The target is the ATP synthase epsilon chain from unclassified Actinomycetales.

Target sequence: MAGKTLRVDVVSPTGVVWSGEASQVTVPSEAGSLGVLPGREPVLAVLKEGDVRVFAGGGSQDLPISGGFVSVDDDVVTVVTSDPTTLAEFAADQAAATEEA

Starting binder: SEKEERRYIIKEMIEWLKEFLEMVEFGIEQLKEKVEEYKKSKDYKKYEKTIKILERAIEQAKKDREILKRHIKRLKNQ

A model of the two together, with the target as the first chain:
């Protein structure tokens, strides 16, 4: 099995929320929690509100999402989700917070 | 059907990604305008740290733009 990692991108209106290599991803599919390991057959699914869990670097991160879609193909995982904050608003808020601090 | 569900999901993902791409493009333009506003201010030195943060955000957004374009291309080829 040549593919020991997944190439994962989680994207939202604010941009790329997570990007990198992972050993496993778990997504909140409408049919239940869906685990993705390297070598998985192609999947397209609708996601409900919940957490995308990304296992990388010996640990894991939980990324809350409001729903969306996932595509898995050739060990590439693409999660598309929504977020009310725009990129410009997010960046401006981060800059303002730094000035205050 | 399974074929219709696949087609629906791919179509929705492409549509959402195109919207996100437009938002990223708009965000880049807004950030550039903000940076220029701070650079033209007579208080330019006061805002140097803020300008650097915004410029880093612009560069990250350009990288995100390319990632979005690649995913749109991948999905269109399915």
């Amino acid at each position: 099995m040549a593919g020991k990692t997944l190439r994962v991108d989680v994207v939202s209106p604010t941009g790329v929320v997570w990007s990198g290599e992972a050993s496993q991803v778990t997504v909140p599919s409408e049919a239940g929690s869906l685990g993705v390991l390297p070598g998985r057959e192609p999947v397209l699914a609708v996601l409900k509100e919940g957490d995308v869990r990304v296992f990388a670097g010996g640990g894991s991160q939980d990324l809350p999402i409001s729903g969306g879609f996932v595509s898995v193909d050739d060990d590439v995982v693409t999660v598309v989700t929504s977020d009310p904050t725009t990129l410009a608003e997010f960046a401006a808020d981060q800059a303002a917070a730094t000035e205050e601090a | 059907s399974e074929k219709e569900e696949r087609r629906y999901i791919i179509k929705e993902m492409i549509e959402w990604l195109k919207e996100f791409l437009e938002m990223v493009e708009f965000g880049i333009e807004q950030l550039k305008e903000k940076v220029e506003e701070y650079k033209k201010s007579k208080d330019y030195k006061k805002y140097e740290k803020t300008i650097k943060i915004l410029e880093r955000a612009i560069e990250q957004a350009k990288k995100d733009r390319e990632i979005l374009k690649r995913h749109i291309k991948r999905l269109k080829n399915q």

All structures here are computed, and every effect on binding is a prediction from the modelled interface, not a measurement.

What's the verdict on A57H+I67K? Unfavourable, with much weaker predicted binding than the starting design. Both swaps are in the binder's second helix, where Ala57 grazes the target's Ala91 and Ile67 rests against the target's Val16. The candidate cannot be placed reliably on the target. A bulkier histidine or a charged lysine could each disturb these nonpolar contacts, but their effects cannot be separated.

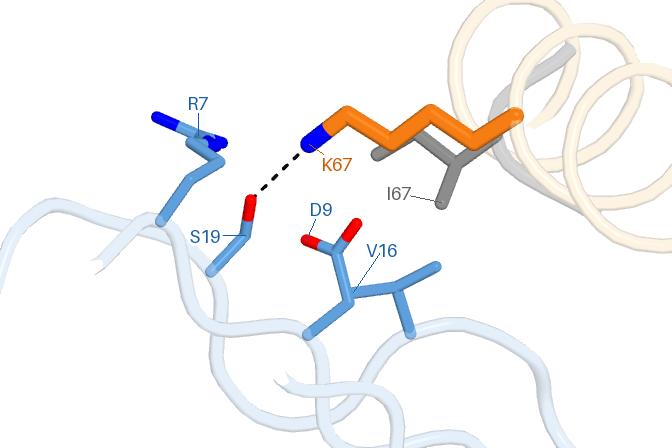
I67K near the target's Asp9 and Val16, with the old side chain gray, the new one orange and target residues blue. Here and below, any dashes link polar atoms that lie close in one sampled model; the description keeps to bonds found in a majority of the models.

May I ask whether I10V is bad news for binding? No, it is predicted to be neither good nor bad. Ile10, in the binder's first helix, touches the target's Leu44, and valine does too, so this contact seems to tolerate one less carbon. The binder's Thr50 and Ile53 lose links to the target's Glu99 and Ala95, respectively, at little apparent cost. The starting design remains the current lead.

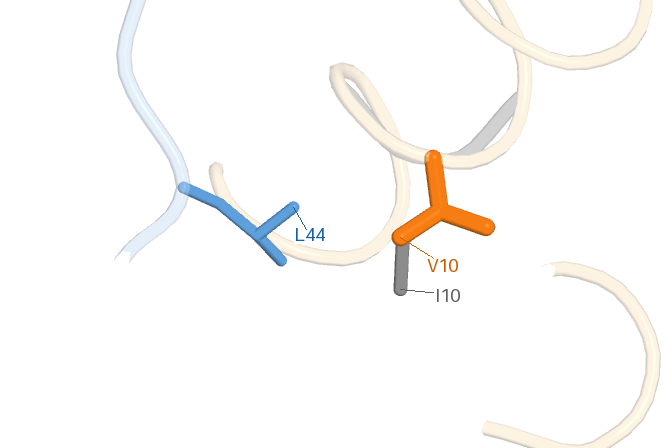
I10V beside the target's Leu44.

Is the interaction likely to be reinforced by I9M+Y47W? No, it is likely undermined. The binder's Ile9 sits against a hydrophobic patch of the target's Leu44, Ala45, Val46 and Phe69, and methionine reaches the same residues. In the second helix, Tyr47 only brushes the target's Glu99, and tryptophan finds no lasting partner. Some contacts with the target's tail also go. Methionine's flexibility may suit the patch less well, though either swap could be responsible.

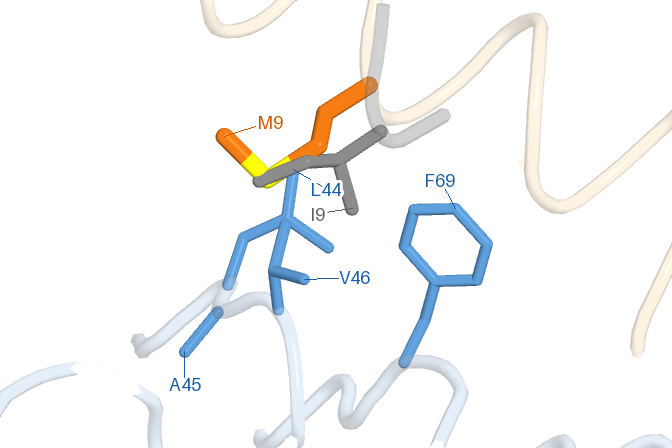
I9M with the target's Leu44, Ala45, Val46 and Phe69.

Is M13G+W16I+R74V likely to make the binder stickier? No, likely far less sticky, with no dependable bound arrangement. In the current lead, Met13 lies across the target's Phe69, Val70, Ser71, Thr78 and Val80, while Trp16 covers its Gly68, Phe69 and Val80 through Ser82. The binder's Arg74 hydrogen-bonds to the backbone of the target's Asp73. Together the swaps strip away much nonpolar surface and a hydrogen-bond donor, and glycine may also loosen the first helix.

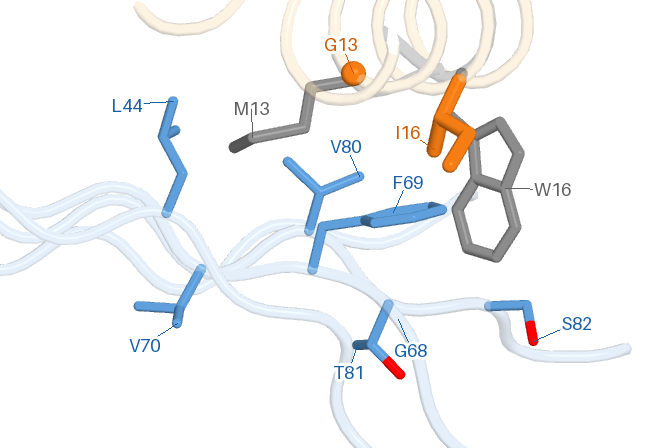
M13G+W16I laid onto the earlier design's pose, near the target's Phe69, Val70 and Val80.

Is F20N likely to be harmful to binding? Yes, likely harmful. Phe20, midway along the binder's first helix, nestles among the target's Val11, Ser12, Pro13, Val80 and Thr81. Asparagine still touches Val11 and Pro13 and hydrogen-bonds to the Ser12 backbone, but no longer reaches Val80 or Thr81. The new bond apparently cannot make up for the ring that filled this space.

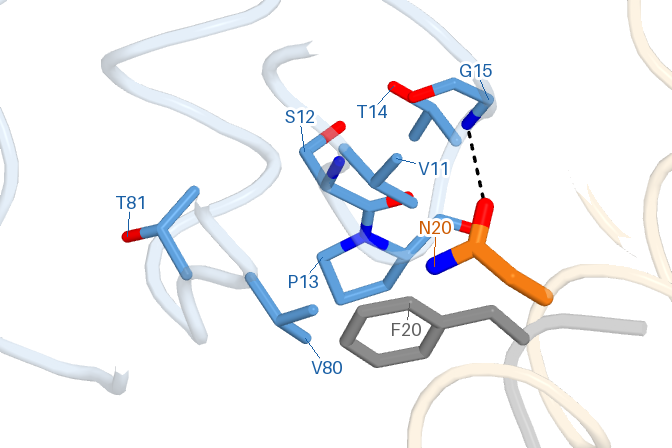
F20N among the target's Val11, Ser12, Pro13, Val80 and Thr81.

Can I order E12F+A57V+D64E without worrying about losing binding? No, binding likely drops sharply. In the current lead, Glu12 leans on the target's Phe69, Ala57 skims its Ala91, and Asp64, in the second helix, hydrogen-bonds to the backbone of its Val16. Glutamate keeps the charge but adds length, which could misalign that bond. However, all the swaps add bulk, and with no trustworthy model of the complex, none can be singled out.

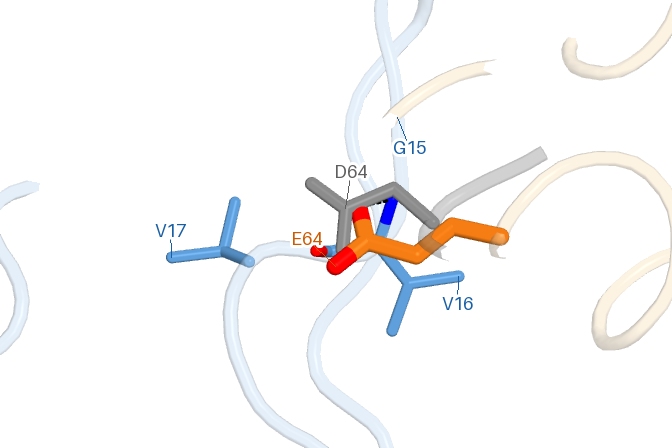
D64E beside the target's Gly15, Val16 and Val17.

What's the verdict on F20Y? Favourable: predicted binding improves. Like phenylalanine, tyrosine lies against the target's Val11, Ser12 and Pro13, and it adds a hydrogen bond to the backbone of the target's Thr81. Keeping the ring while gaining a hydroxyl probably explains why it does better where asparagine does worse. The binder's Val24, Leu31 and Thr50 lose contact with the target's tail, yet this candidate becomes the current lead.

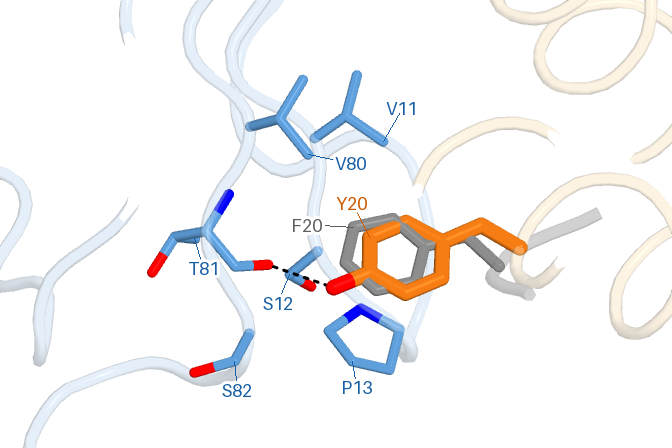
F20Y with the target's Val11, Ser12, Pro13 and Thr81.

Would you say D64F is bad news for binding? Yes, it is predicted to be very bad news. The current lead's Asp64 sits against the target's Val16, and with phenylalanine there the binder has no convincing placement. Although valine is hydrophobic, the backbone beside it is polar. A large ring probably crowds this strand edge, and it cannot hydrogen-bond as aspartate does in the starting design.

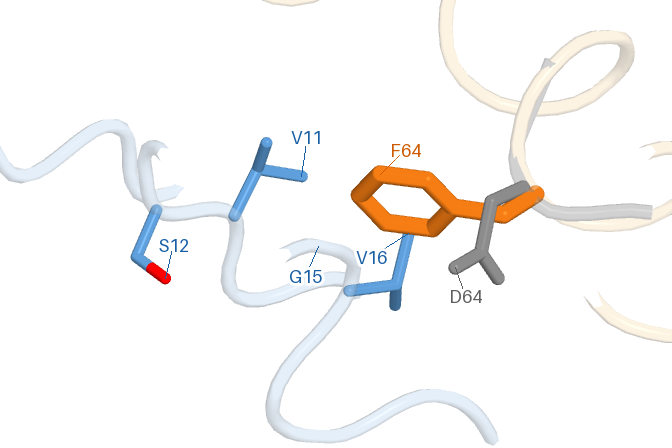
D64F laid onto the earlier design's pose, near the target's Gly15 and Val16.

Is the interaction likely to be reinforced by D64F+H71Q? No, it is likely badly undermined, and again no reliable complex emerges. Besides giving up Asp64 next to the target's Val16, the binder loses His71, which lies against the target's Asp9 and Thr78 and hydrogen-bonds to both. Glutamine can form hydrogen bonds too, but offers no rescue. Since D64F alone is so damaging in the predictions, little can be learned about H71Q.

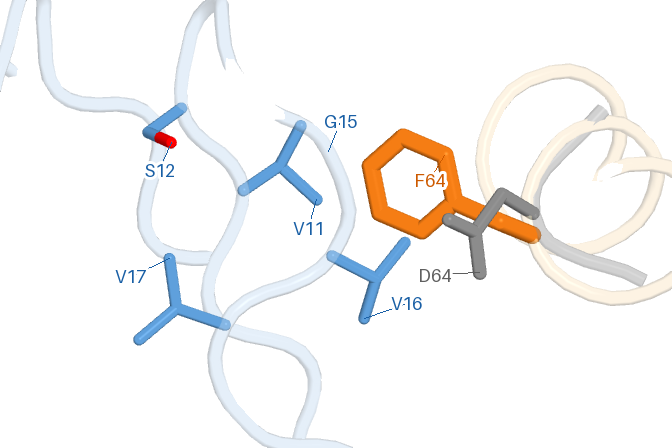
D64F laid onto the earlier design's pose, beside the target's Val11, Gly15 and Val16.

Is W16E+D64L likely to make the binder stickier? No, likely much less sticky. Glutamate puts a charge where the binder's Trp16 spreads its broad ring over the target's Phe69, Val80 and their neighbours. Leucine makes the opposite trade, replacing the binder's Asp64 with a nonpolar group beside the target's Val16. Either mismatch could matter, but the candidate's position is too uncertain to show new contacts.

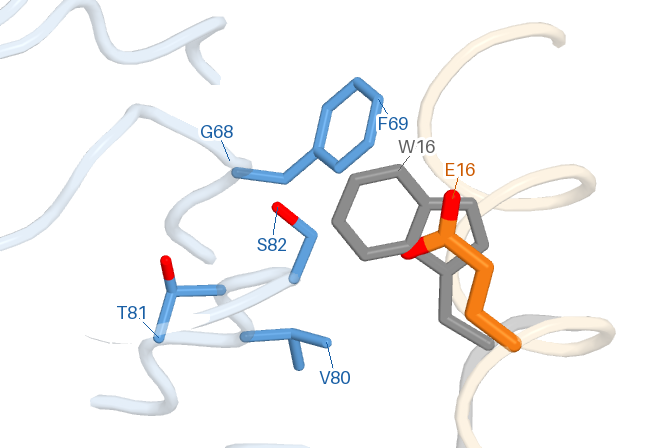
W16E laid onto the earlier design's pose, near the target's Gly68, Phe69 and Val80.

Is R6Y+M13Y likely to be harmful to binding? Yes, likely very harmful, leaving no well-defined complex. Arg6, near the start of the binder, touches the target's Leu44, while Met13 fits between the target's Phe69, Ser71, Thr78 and Val80. A rigid tyrosine may not fit where flexible methionine does, although the accompanying swap prevents a firm conclusion.

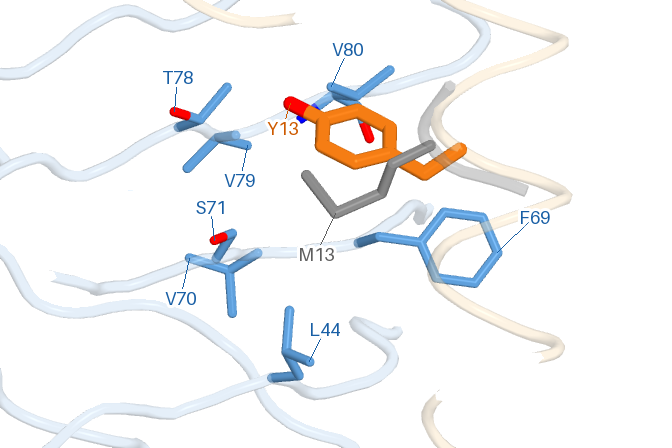
M13Y laid onto the earlier design's pose, among the target's Phe69, Ser71, Thr78 and Val80.

Can I order G27R+R70E without worrying about losing binding? Yes, binding is expected to improve, and the pair joins F20Y in the current lead. Neither binder position, 27 in the first helix or 70 in the second, holds a lasting target contact before or after, so the contacts do not explain the gain. Replacing glycine may steady the helix, or the rearranged charges may help, but both ideas are conjecture.

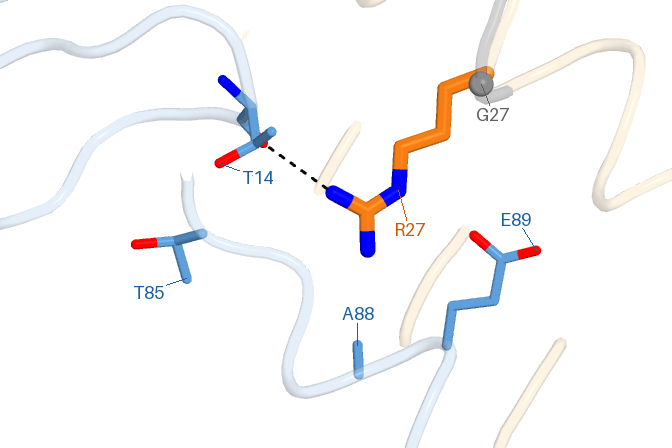
G27R with the old binder laid onto the new pose, near the target's Thr14, Thr85, Ala88 and Glu89.

What's the verdict on D64E+R74A? Unfavourable, with far weaker predicted binding. The binder's Glu64 touches the target's Gly15 and Val16 but lacks aspartate's hydrogen bond to the Val16 backbone. Alanine at binder position 74 gives up arginine's bond to the target's Asp73 backbone and its contact with Val76. The second helix thus loses polar anchors at separate places, a plausible cause, though the share of each is unknown.

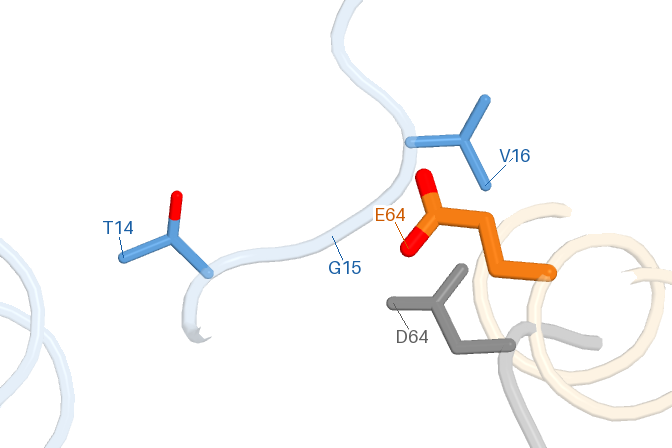
D64E next to the target's Thr14, Gly15 and Val16.

May I ask whether R6T is bad news for binding? No, the prediction is about the same as for the current lead, which keeps Arg6. Threonine touches the target's Leu44 just as arginine does, and the binder's Gln78 regains a hydrogen bond to the target's Asp73. Neither a long side chain nor a positive charge seems essential at this end of the first helix.

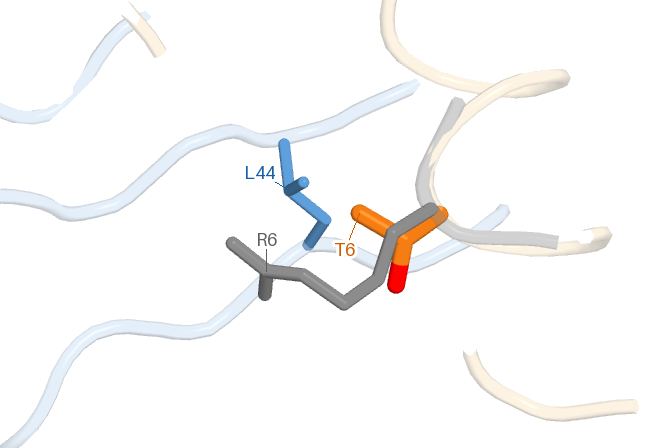
R6T beside the target's Leu44.

Is the interaction likely to be reinforced by D64N+R74I? No, it is likely severely undermined. Asparagine is nearly aspartate's shape and stays against the target's Val16, yet the backbone hydrogen bond disappears. Isoleucine only grazes the target's Val76 and cannot replace the bond from the binder's Arg74 to the target's Asp73. The binder also shifts on the target, consistent with these bonds helping to hold it in register.

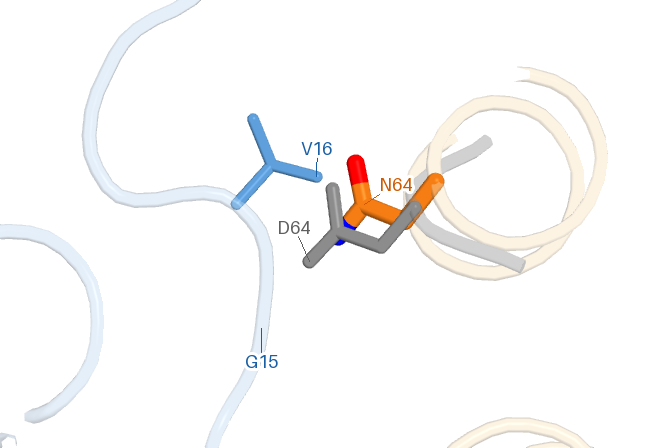
D64N beside the target's Gly15 and Val16.

Is R6L+E12D+Y47A likely to make the binder stickier? No, likely less sticky. The binder's Leu6 and Asp12 keep their predecessors' contacts with the target's Leu44 and Phe69, respectively, and position 47 has no regular partner either way. The binder's Met13 does slip away from the target's Thr78. Aspartate favours helices less than glutamate and might unsettle that neighbour, but the contacts identify no culprit.

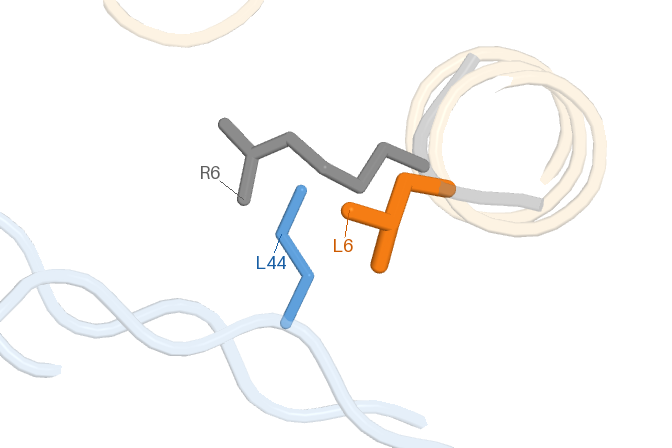
R6L against the target's Leu44.

Is L31Y+E37R+T50D likely to be harmful to binding? No, likely beneficial, and all three swaps enter the current lead. Binder positions 31 and 37 are in the first helix and 50 is in the second, and none keeps a stable target contact before or after. The benefit may come through the binder's own fold or charge distribution. The contacts do not account for it, and no single swap earns the credit.

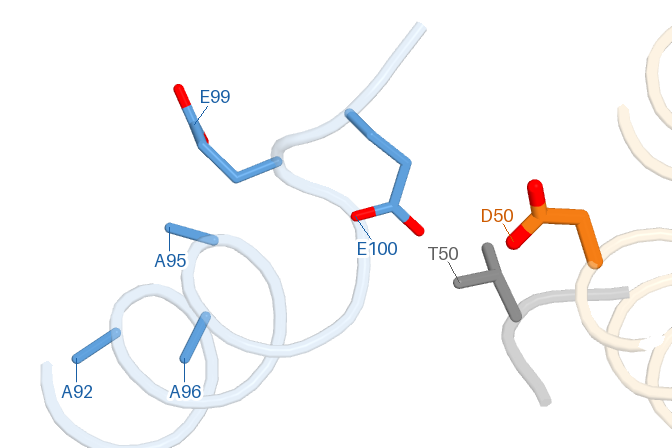
T50D near the target's Ala95, Ala96, Glu99 and Glu100.

Can I order I9K without worrying about losing binding? No, binding likely falls steeply. Lysine still touches the target's Leu44 and Val46 but loses isoleucine's contacts with Ala45 and Phe69, and the binder's Arg6 also comes away from Leu44. A flexible, charged side chain is probably a poor match for this hydrophobic patch, which compact, branched isoleucine covers well.

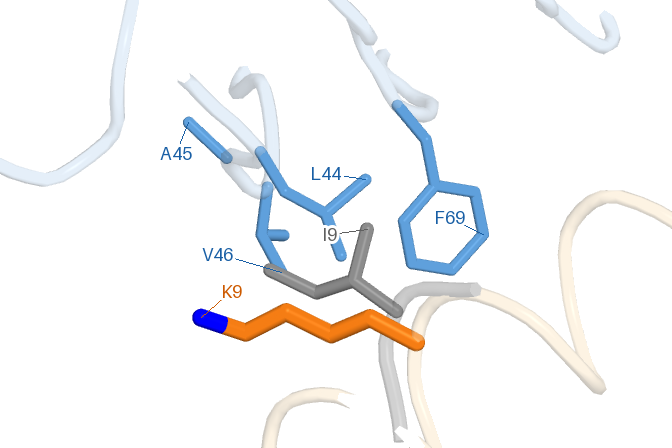
I9K with the target's Leu44, Ala45, Val46 and Phe69.

What's the verdict on Y20Q+Y38E+D64N? Unfavourable, with much weaker predicted binding. The binder's Gln20 hydrogen-bonds to the backbone of the target's Pro13 and Gly15, but gives up tyrosine's contact with Val80 and bond to Thr81. The binder's Asn64 again lacks the bond to the target's Val16, and Trp16 leaves the target's Gly68 and Phe69. Binder position 38 has no persistent contact either way. As with F20N, new polar bonds seem not to replace a ring, though the other swaps may contribute.

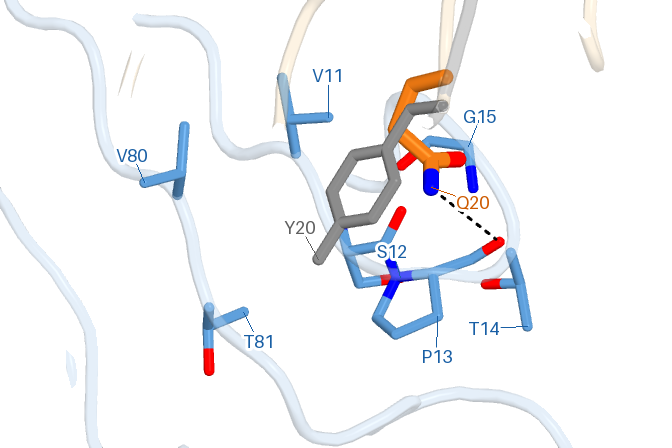
Y20Q among the target's Val11, Pro13, Gly15, Val80 and Thr81.

The best design overall carries F20Y+G27R+L31Y+E37R+T50D+R70E. Its modelled interface is confident, and it is predicted to bind far better than the starting design.

Final binder: SEKEERRYIIKEMIEWLKEYLEMVEFRIEQYKEKVERYKKSKDYKKYEKDIKILERAIEQAKKDREILKEHIKRLKNQ

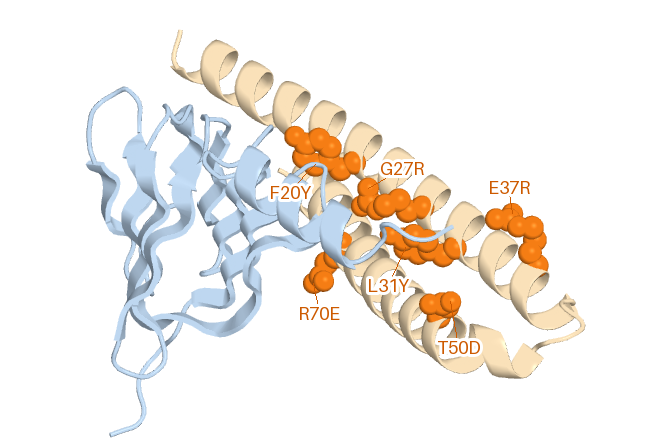
The final complex, with the target pale blue, the binder pale orange and side chains that differ from the start as orange spheres.

For this target, the predictions favour a first helix that lays hydrophobic side chains across the strands: branched Ile9 on the target's Leu44 and Phe69 patch, flexible Met13 and broad Trp16 around the target's Phe69 and Val80. The case for Met13 and Trp16 rests on their contacts and on combined swaps. Binder position 20 favours an aromatic ring, preferably tyrosine, which also bonds to the target's Thr81 backbone.

On the second helix, the predictions favour precise polar partners: Asp64 for the target's Val16 backbone, His71 for its Asp9 and Thr78, and Arg74 for its Asp73 backbone. Every candidate replacing Asp64 fares far worse, although only phenylalanine is tested alone, and the other two positions change only alongside other swaps.

Binder positions 6 and 10 tolerate threonine and valine, respectively, and swaps outside the direct contacts can help. The predictions argue against lysine at binder position 9, a small polar group at 20, a bulky ring at 64, and giving up the second helix's backbone hydrogen bonds.